# Shaping an antibody Fv against a Domibacillus thioredoxin family protein

The target, a thioredoxin family protein from Domibacillus: MKTVESILEYTAKPKSALYVYTSMCGTCQVAGKMLDVVEAMNTDVPLQRININYYEEIAHRFEIESVPCLLLFEQSVLKKKIYAFQSVPYIYEEIRSL

The starting Fv: VH: EVKLHQSGAELVNPGASVKISCKAPGYDFDDYYYEWVKQRPGHGLEWIGEIFTVDDLINYNEKFKDKATFTADTSSNTAYMQLSSLTSDDSAVYYCAKGVGQYWGQGTTVTVSS VL: DIELTQSPSSMYASLGERVTITCKASQDIGDLVNWFQQKPGKSPKTLIYHTTFLKDGVPSRFSGSGSGQDYSLIISSLEFEDMGIYYCLQYYSDSYTFGGGTKLELK

Predicted complex (target, then binder):
Amino acid sequence: MKTVESILEYTAKPKSALYVYTSMCGTCQVAGKMLDVVEAMNTDVPLQRININYYEEIAHRFEIESVPCLLLFEQSVLKKKIYAFQSVPYIYEEIRSL
Amino acid sequence: EVKLHQSGAELVNPGASVKISCKAPGYDFDDYYYEWVKQRPGHGLEWIGEIFTVDDLINYNEKFKDKATFTADTSSNTAYMQLSSLTSDDSAVYYCAKGVGQYWGQGTTVTVSS
Amino acid sequence: DIELTQSPSSMYASLGERVTITCKASQDIGDLVNWFQQKPGKSPKTLIYHTTFLKDGVPSRFSGSGSGQDYSLIISSLEFEDMGIYYCLQYYSDSYTFGGGTKLELK
């Protein structure tokens, strides 16, 4: 199980993404499957996934208002929060262009 | 290439149960869907269902809802499918796959004897 | 459930021939279609994600196209190693469905 410390260390990479979800969320199921495809397409941006119910400090720190949520980081700096996943090409381009 | 490892072939009596394992690489098992697929000899692929490895979120194909039971063990990076009340119609090769098919298992042959 | 109808169910083709395999869905499935190849006695192998995205390591002679209800897998120039059975899969709904398969044999 990831620690808050390890999650924050991961965001210190030159580029990284953090996907935040909860288990009883139908839109999270769809978003997660979109991200499965995006990961299979091989971006140069590493991705973490966390269930927000176990990481309330992360929700507070990044002011996460709802799930699903994709956070994009550059060297520990939060660059973008995405709540509307739209499509696989959209998410792929948002992650790739970071 | 990283691949999924499934448990070995099973020869079982009618009415019995069998549990098939699908072991994944040590990272990225948590927070992913694992798919189960059936293929009878000479037939196409049939989706049985899927499990999300955290909190056991499960979607079954309605045809298999009373036949298959999915579990996942994140400490061993292993997904399981149990098939119950076996009949000759359950004789098939069973595959597991990660997510949308990034990785496939080698298949597990189940043969239900008469 | 969403039905996927593959055409043809089987075909013969010559080396170097352009091959097109189609997959028709009973409703719009939002490009959420993957394509798989299966050789005798082997597990399926993913060729294409999300209608058009070629999996790393799959030869560039494979491509996919389509939208809405109509999707295609294309082999631009058939090679001997391309013999096998091809399946489409929709993952638009919570209940995934495979097409019936297309067996591709050398003429």
């Amino acid at each position: 199980m990831k620690t808050v410390e390890s999650i924050l260390e991961y965001t210190a990479k030159p580029k990284s993404a953090l996907y935040v979800y909860t288990s009883m969320c139908g839109t999270c199921q769809v978003a997660g499957k979109m991200l499965d495809v995006v990961e299979a397409m091989n971006t140069d941006v590493p991705l973490q996934r966390i269930n927000i119910n176990y990481y309330e400090e992360i929700a507070h720190r990044f002011e996460i208002e709802s799930v699903p949520c994709l956070l994009l980081f550059e060297q520990s700096v939060l660059k973008k929060k995405i709540y509307a996943f739209q499509s696989v090409p959209y998410i792929y381009e948002e992650i790739r262009s970071l | 290439e990283v691949k999924l490892h499934q448990s070995g072939a099973e020869l079982v009596n009618p009415g019995a149960s069998v549990k098939i394992s699908c072991k994944a690489p040590g990272y990225d098992f948590d927070d992913y869907y694992y798919e189960w697929v059936k293929q009878r000899p000479g037939h196409g692929l049939e989706w049985i269902g899927e499990i999300f490895t955290v909190d056991d979120l499960i979607n079954y194909n309605e045809k298999f809802k009373d036949k298959a039971t999915f579990t996942a063990d994140t400490s061993s990076n292993t997904a399981y499918m149990q098939l119950s009340s076996l009949t000759s119609d359950d004789s098939a090769v069973y595959y597991c796959a990660k997510g949308v098919g990034q990785y496939w298992g080698q298949g597990t042959t189940v043969t239900v004897s008469s | 459930d969403i039905e996927l109808t593959q055409s043809p169910s089987s075909m013969y083709a010559s080396l170097g021939e352009r091959v097109t395999i189609t997959c028709k869905a009973s409703q719009d499935i939002g490009d959420l279609v993957n394509w798989f190849q299966q050789k005798p006695g082997k597990s399926p192998k993913t060729l294409i994600y999300h209608t058009t995205f070629l999996k790393d390591g799959v030869p560039s002679r494979f491509s996919g196209s389509g939208s809405g209800q109509d999707y295609s897998l294309i082999i631009s120039s058939l090679e001997f190693e391309d013999m096998g059975i091809y399946y489409c899969l929709q993952y638009y709904s919570d209940s995934y469905t495979f097409g019936g398969g297309t067996k591709l044999e050398l003429k």

Binder residues are marked HC (heavy chain) or LC (light chain), and unmarked residues belong to the target. Numbering runs sequentially along each chain rather than by an antibody scheme. All structures and outcomes here were predicted by computation, and none was tested experimentally.

The site centred on a helical stretch, with charged Lys33, Asp36 and Glu39 alongside nonpolar Val37, Ala40 and Met41. The light chain covered much of the nonpolar surface, extending to Val88 and Pro89, while the heavy chain reached the strand residues Tyr21 and Arg49. Each round was compared with the working design, the best found up to then.

## The strands and the neighbouring helix

Round 1 put aspartate in place of HC Phe52, phenylalanine in place of LC Tyr91 and asparagine in place of LC Asp94. In predicted binding, the advantage went heavily to the starting design. HC Phe52, in CDR-H2, had rested against Tyr21, while in CDR-L3, LC Tyr91 had covered Val37 and LC Asp94 had grazed Q29's side of the helix. The variant could not be placed reliably, so its contacts were unknown.

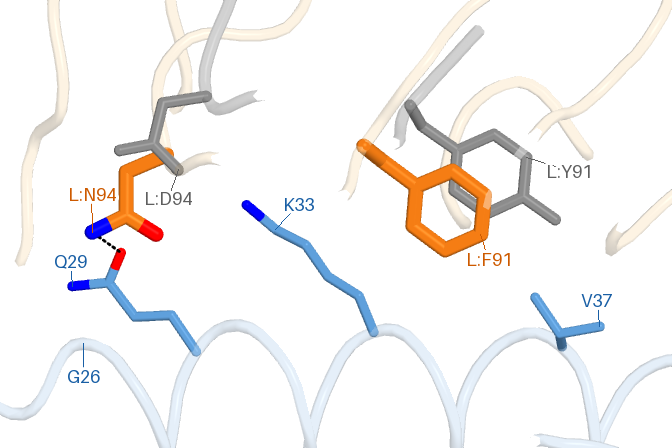
Asparagine in place of LC Asp94 and phenylalanine in place of LC Tyr91, with old side chains gray, new ones orange, and target Gln29, Lys33 and Val37 blue. Dashes in these pictures mark polar contacts in a single prediction; only those that persist from model to model count as bonds in the text.

Round 2 tried tyrosine in place of HC Asp31, glutamine in place of HC Phe52 and aspartate in place of LC Phe53. With these, the modelled target was engaged far worse than by the working design. HC Asp31 had formed a salt bridge with Lys2, and the phenylalanines had lain against Tyr21 and Met41. No dependable binding geometry emerged, perhaps because a charge pair and nonpolar packing were removed together.

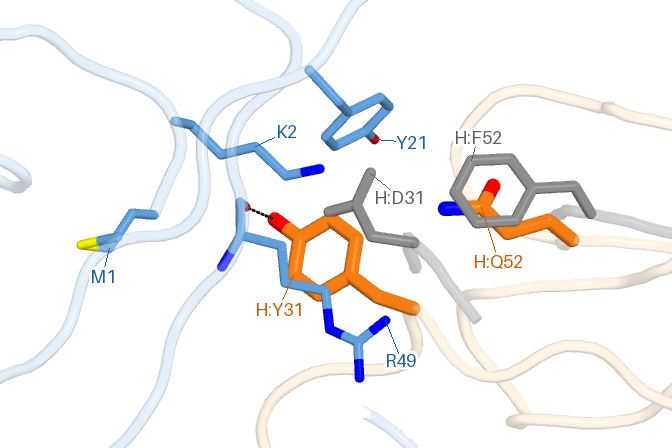
Tyrosine in place of HC Asp31 and glutamine in place of HC Phe52, near target Lys2, Tyr21 and Arg49.

In round 3, isoleucine in place of HC Glu50, leucine in place of HC Phe52 and arginine in place of LC Asp94 left a far weaker predicted binder. Its position on the target was uncertain. Isoleucine could not reproduce the salt bridge from HC Glu50 to Lys33, and arginine may have repelled that lysine, but neither effect was separable from the loss of the aromatic ring.

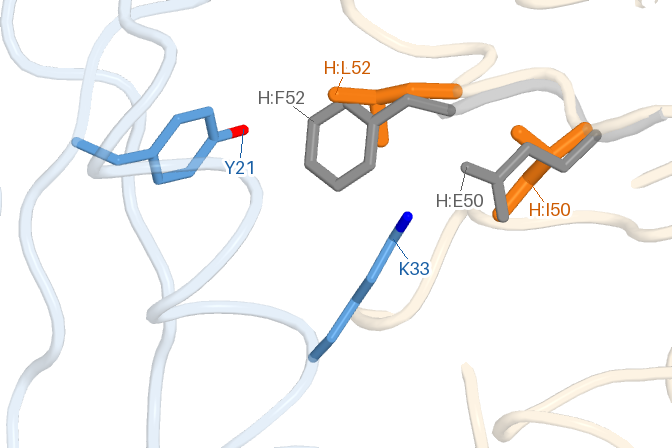
Leucine in place of HC Phe52 and isoleucine in place of HC Glu50, overlaid on the working design's pose beside target Tyr21 and Lys33.

Round 4 brought glutamine in place of both HC Val54 and HC Gly99, and asparagine in place of LC Asp94. Should the binder carry these, its affinity was expected to rise, and the variant became the working design. The old residues had only brushed the target. Now HC Gln54 hydrogen-bonded to Tyr21 and the Arg49 backbone, HC Gln99 in CDR-H3 to the Asp36 backbone, and LC Asn94 to Lys33.

Amides can both donate and accept hydrogen bonds, which plausibly suited this polar surface, though the credit belonged to the set. Nearby, the HC Tyr33 backbone gained a bond to Asp36, and HC Asp31 traded its links to Lys2 and Tyr21 for a backbone bond to Arg49.

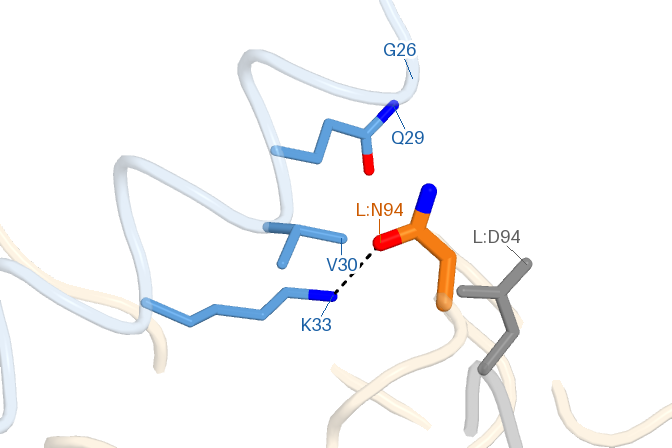
Asparagine in place of LC Asp94, with target Gly26, Gln29, Val30 and Lys33.

Round 5 combined serine in place of HC Asp31, phenylalanine in place of HC Leu57 and serine in place of HC Val100. This was likely a large setback. HC Phe57 extended the leucine's contact with Ser23 to Met24 and Gln29, but HC Ser31 only skimmed Asp36 and Arg49. HC Ser100 lost the valine's packing against Lys33 and Val37, suggesting that a small polar group covered the helix poorly.

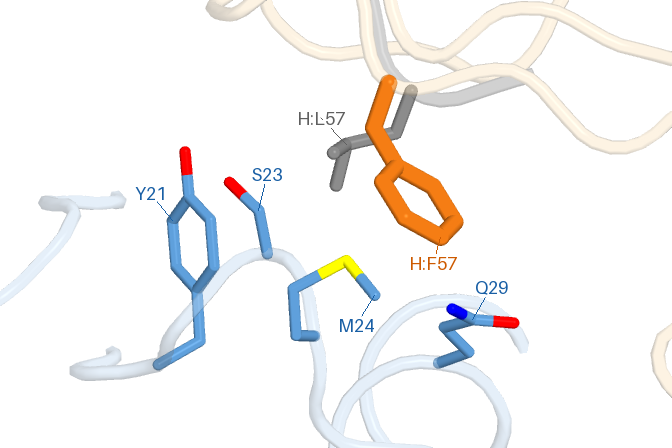
Phenylalanine in place of HC Leu57, with target Tyr21, Ser23, Met24 and Gln29.

Round 6 tested aspartate in place of HC Phe52 alone. When it was applied, computed binding went down sharply. The ring had packed against Tyr21, and with a short, charged side chain there the Fv found no convincing fit. This substitution could therefore have been enough to explain round 1.

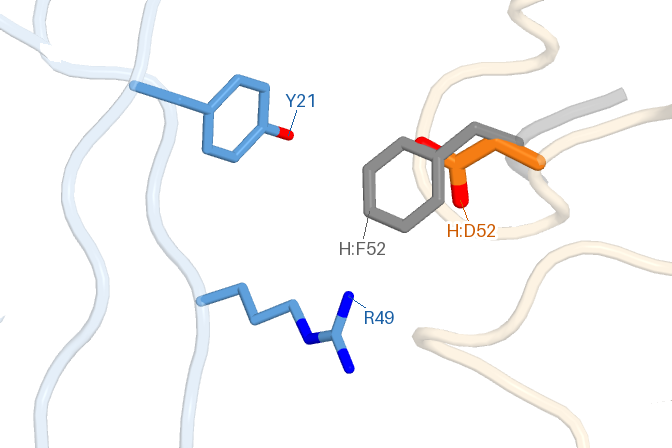
Aspartate in place of HC Phe52, beside target Tyr21 and Arg49.

## In and around CDR-L3 and CDR-H1

Round 7 set proline in place of LC Ser95 against the working design, which held a large predicted advantage. Neither residue touched the target consistently, but neighbouring LC Asn94 lost its contacts with Gln29 and Lys33, even as LC Tyr96 gained a hydrogen bond to that lysine. Proline restricts the backbone and may have reshaped CDR-L3.

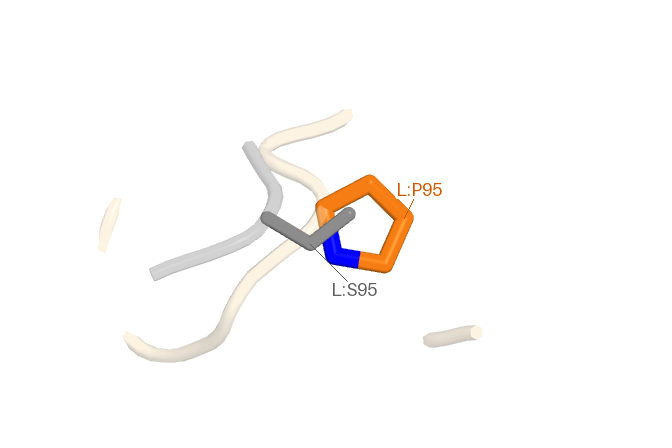
Proline in place of LC Ser95, with no target residue near enough to draw.

Round 8 introduced histidine in place of HC Tyr32, phenylalanine in place of LC Val33 and leucine in place of LC Tyr92. With these, the target was predicted to be engaged better, and all were carried forward. HC Tyr32 had hydrogen-bonded to Glu39, whereas the shorter histidine bonded to Asp36, and HC Asp31 regained its salt bridge with Lys2. LC position 33 remained out of contact, and LC position 92 still only grazed Val30. The contacts pointed to CDR-H1, but the histidine was never tested alone.

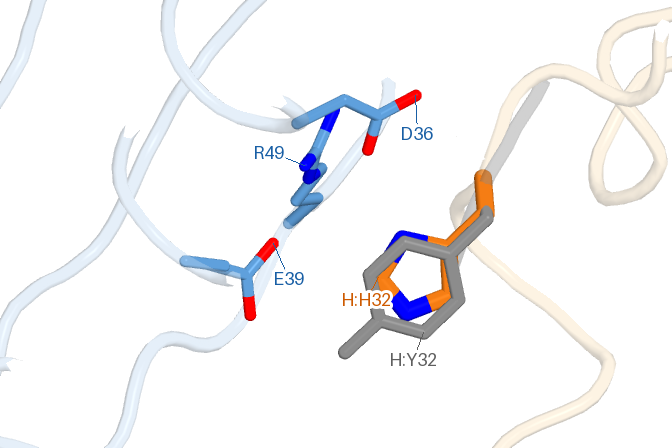
Histidine in place of HC Tyr32, with target Asp36, Glu39 and Arg49.

In round 9, serine in place of HC Asp31 left a stronger predicted binder, which became the working design. Serine kept the backbone hydrogen bond and packing with Arg49 but gave up the Lys2 salt bridge, so the contacts did not explain the gain. Possibly a neutral group was easier to strip of water. The result also suggested that the other substitutions caused the loss in round 5, although the background differed.

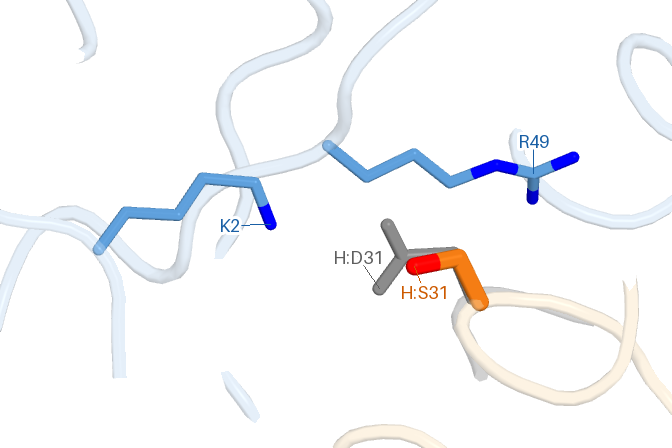
Serine in place of HC Asp31, beside target Lys2 and Arg49.

Round 10 examined phenylalanine in place of LC Tyr91. Should the binder carry it, affinity was expected to hold about steady, and tyrosine stayed. Either ring lay against Val37, so the hydroxyl seemed dispensable at this nonpolar contact.

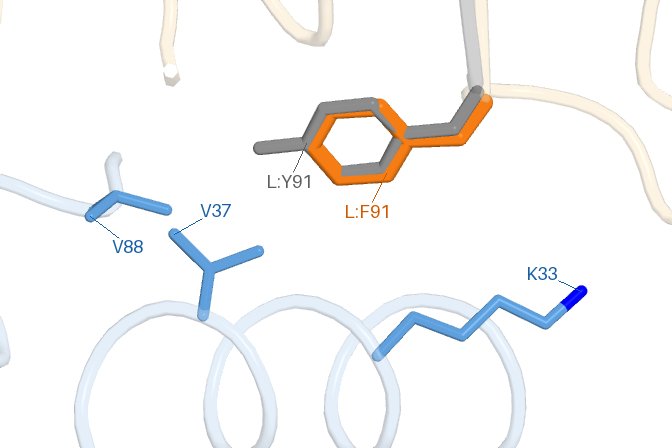
Phenylalanine in place of LC Tyr91, with target Lys33, Val37 and Val88.

## Where CDR-H1 meets CDR-H2

Round 11 returned to aspartate in place of HC Phe52, now in the updated working design. It was likely a severe setback. Phenylalanine had packed against both Tyr21 and Arg49. This time the complex could be modelled, but aspartate made no lasting contact, even with the positively charged arginine nearby.

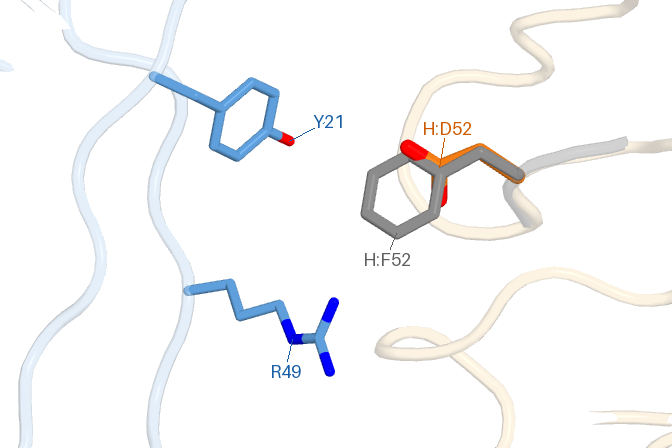
Aspartate in place of HC Phe52, shown with target Tyr21 and Arg49.

When round 12 applied threonine in place of HC Asp30, predicted binding stayed essentially flat, and the substitution was not kept. Neither side chain held onto the target, which probably explained the tolerance at this CDR-H1 position.

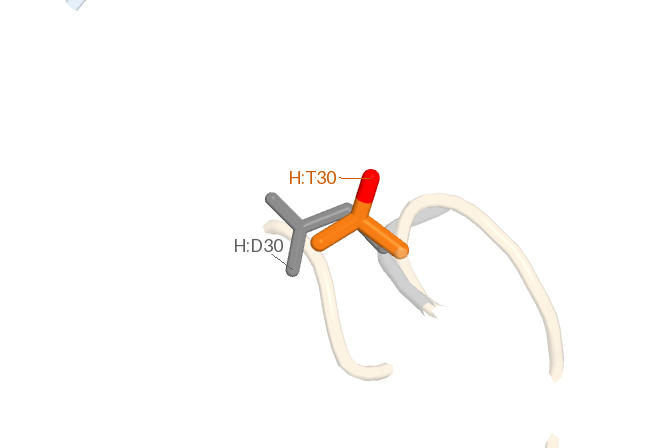
Threonine in place of HC Asp30, with no target residue within drawing range.

Round 13 compared asparagine in place of HC Tyr33 with the working design, and the computed advantage lay strongly with the latter. Tyrosine had covered Gly32 and Lys33 while its backbone bonded to Asp36, and the variant had no trustworthy placement. Glycine leaves a flat patch on a helix, which a broad ring probably filled better than a short amide could.

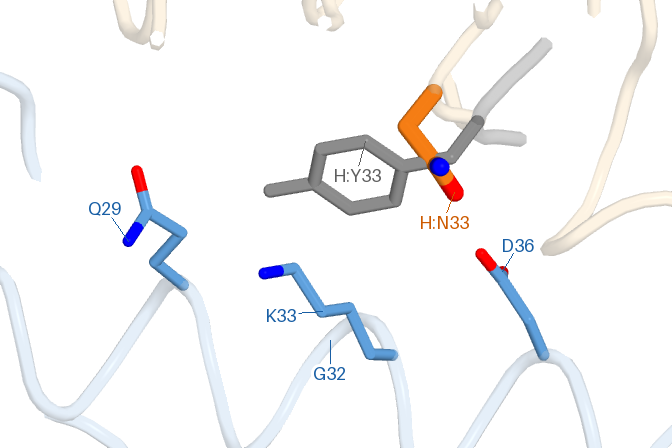
Asparagine in place of HC Tyr33, with target Gln29, Gly32, Lys33 and Asp36.

In round 14, with valine in place of HC Phe52, the modelled target was engaged far worse. Valine kept neither the Tyr21 nor the Arg49 contact, and HC His32 switched from Asp36 to Glu39, as it had in round 11. Nonpolar character alone was apparently insufficient without the ring's reach and flat face.

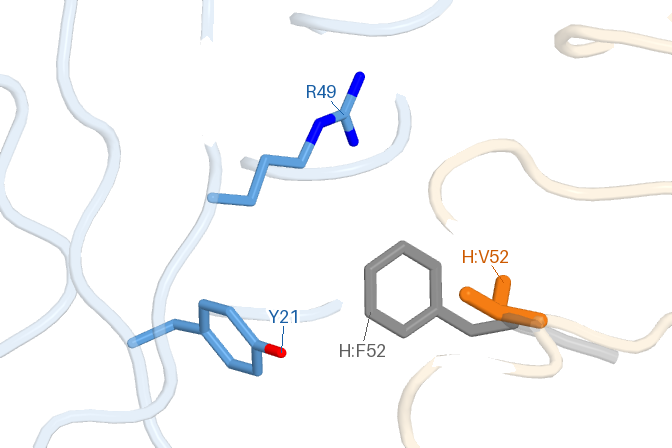
Valine in place of HC Phe52, beside target Tyr21 and Arg49.

## Light-chain rings along the helix

In round 15, phenylalanine in place of LC Tyr96 left a binder predicted to be about equally good, so the working design stood. Both rings leaned on Lys33, suggesting that this CDR-L3 position mainly supplied packing against the lysine's hydrocarbon stem.

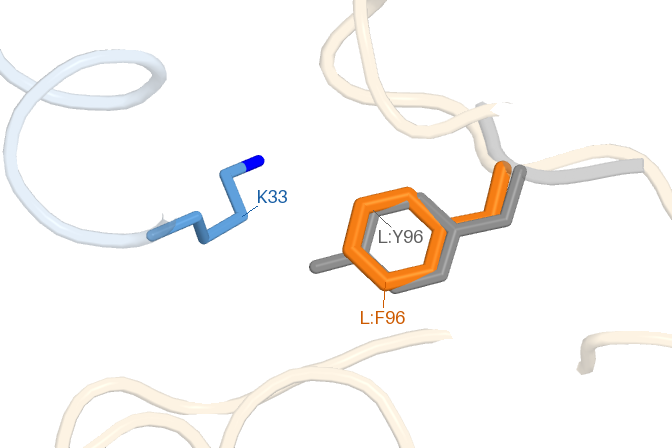
Phenylalanine in place of LC Tyr96, beside target Lys33.

Round 16 put tyrosine in place of LC Phe53, in CDR-L2. Should the binder carry it, affinity was expected to change little, and it was not adopted. Phenylalanine had touched Met41 and Pro89, while tyrosine kept only Pro89. The Met41 contact had also vanished without evident cost in round 12, so it seemed minor.

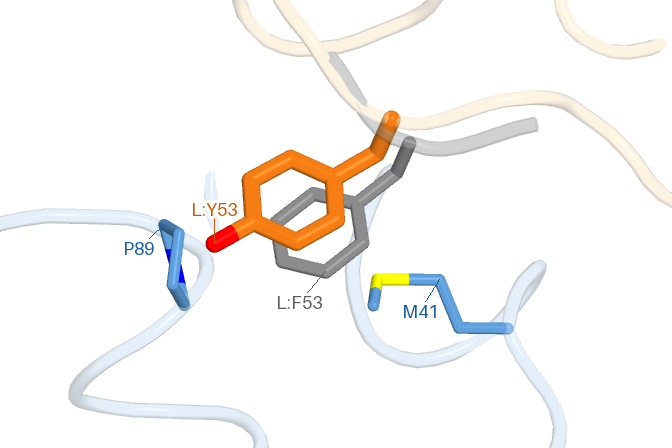
Tyrosine in place of LC Phe53, with target Met41 and Pro89.

## The whole interface

The best design overall came from round 9: VH: EVKLHQSGAELVNPGASVKISCKAPGYDFDSHYYEWVKQRPGHGLEWIGEIFTQDDLINYNEKFKDKATFTADTSSNTAYMQLSSLTSDDSAVYYCAKQVGQYWGQGTTVTVSS VL: DIELTQSPSSMYASLGERVTITCKASQDIGDLFNWFQQKPGKSPKTLIYHTTFLKDGVPSRFSGSGSGQDYSLIISSLEFEDMGIYYCLQYLSNSYTFGGGTKLELK

It carried HC Ser31, HC His32, HC Gln54, HC Gln99, LC Phe33, LC Leu92 and LC Asn94. Its interface was modelled with confidence, and it was predicted to bind far better than the starting Fv.

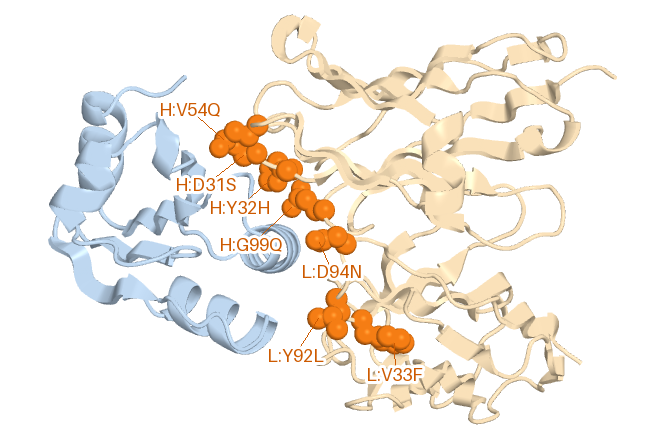
The whole final complex, with the target pale blue, the binder pale orange and side chains that differ from the start as orange spheres.

The predictions favored aromatic rings at HC 52, against Tyr21 and Arg49, and at HC 33, over Gly32 and Lys33. They preferred serine to aspartate at HC 31, and accepted either phenylalanine or tyrosine at LC 53, LC 91 and LC 96. On the evidence of grouped substitutions only, they also favored hydrogen-bonding side chains at HC 32 and HC 99 for Asp36, at HC 54 for the strands and at LC 94 for Lys33, along with keeping the HC Glu50 salt bridge and nonpolar HC Val100. They argued against proline at LC 95 and, most consistently, against trading the ring at HC 52 for a small or charged side chain.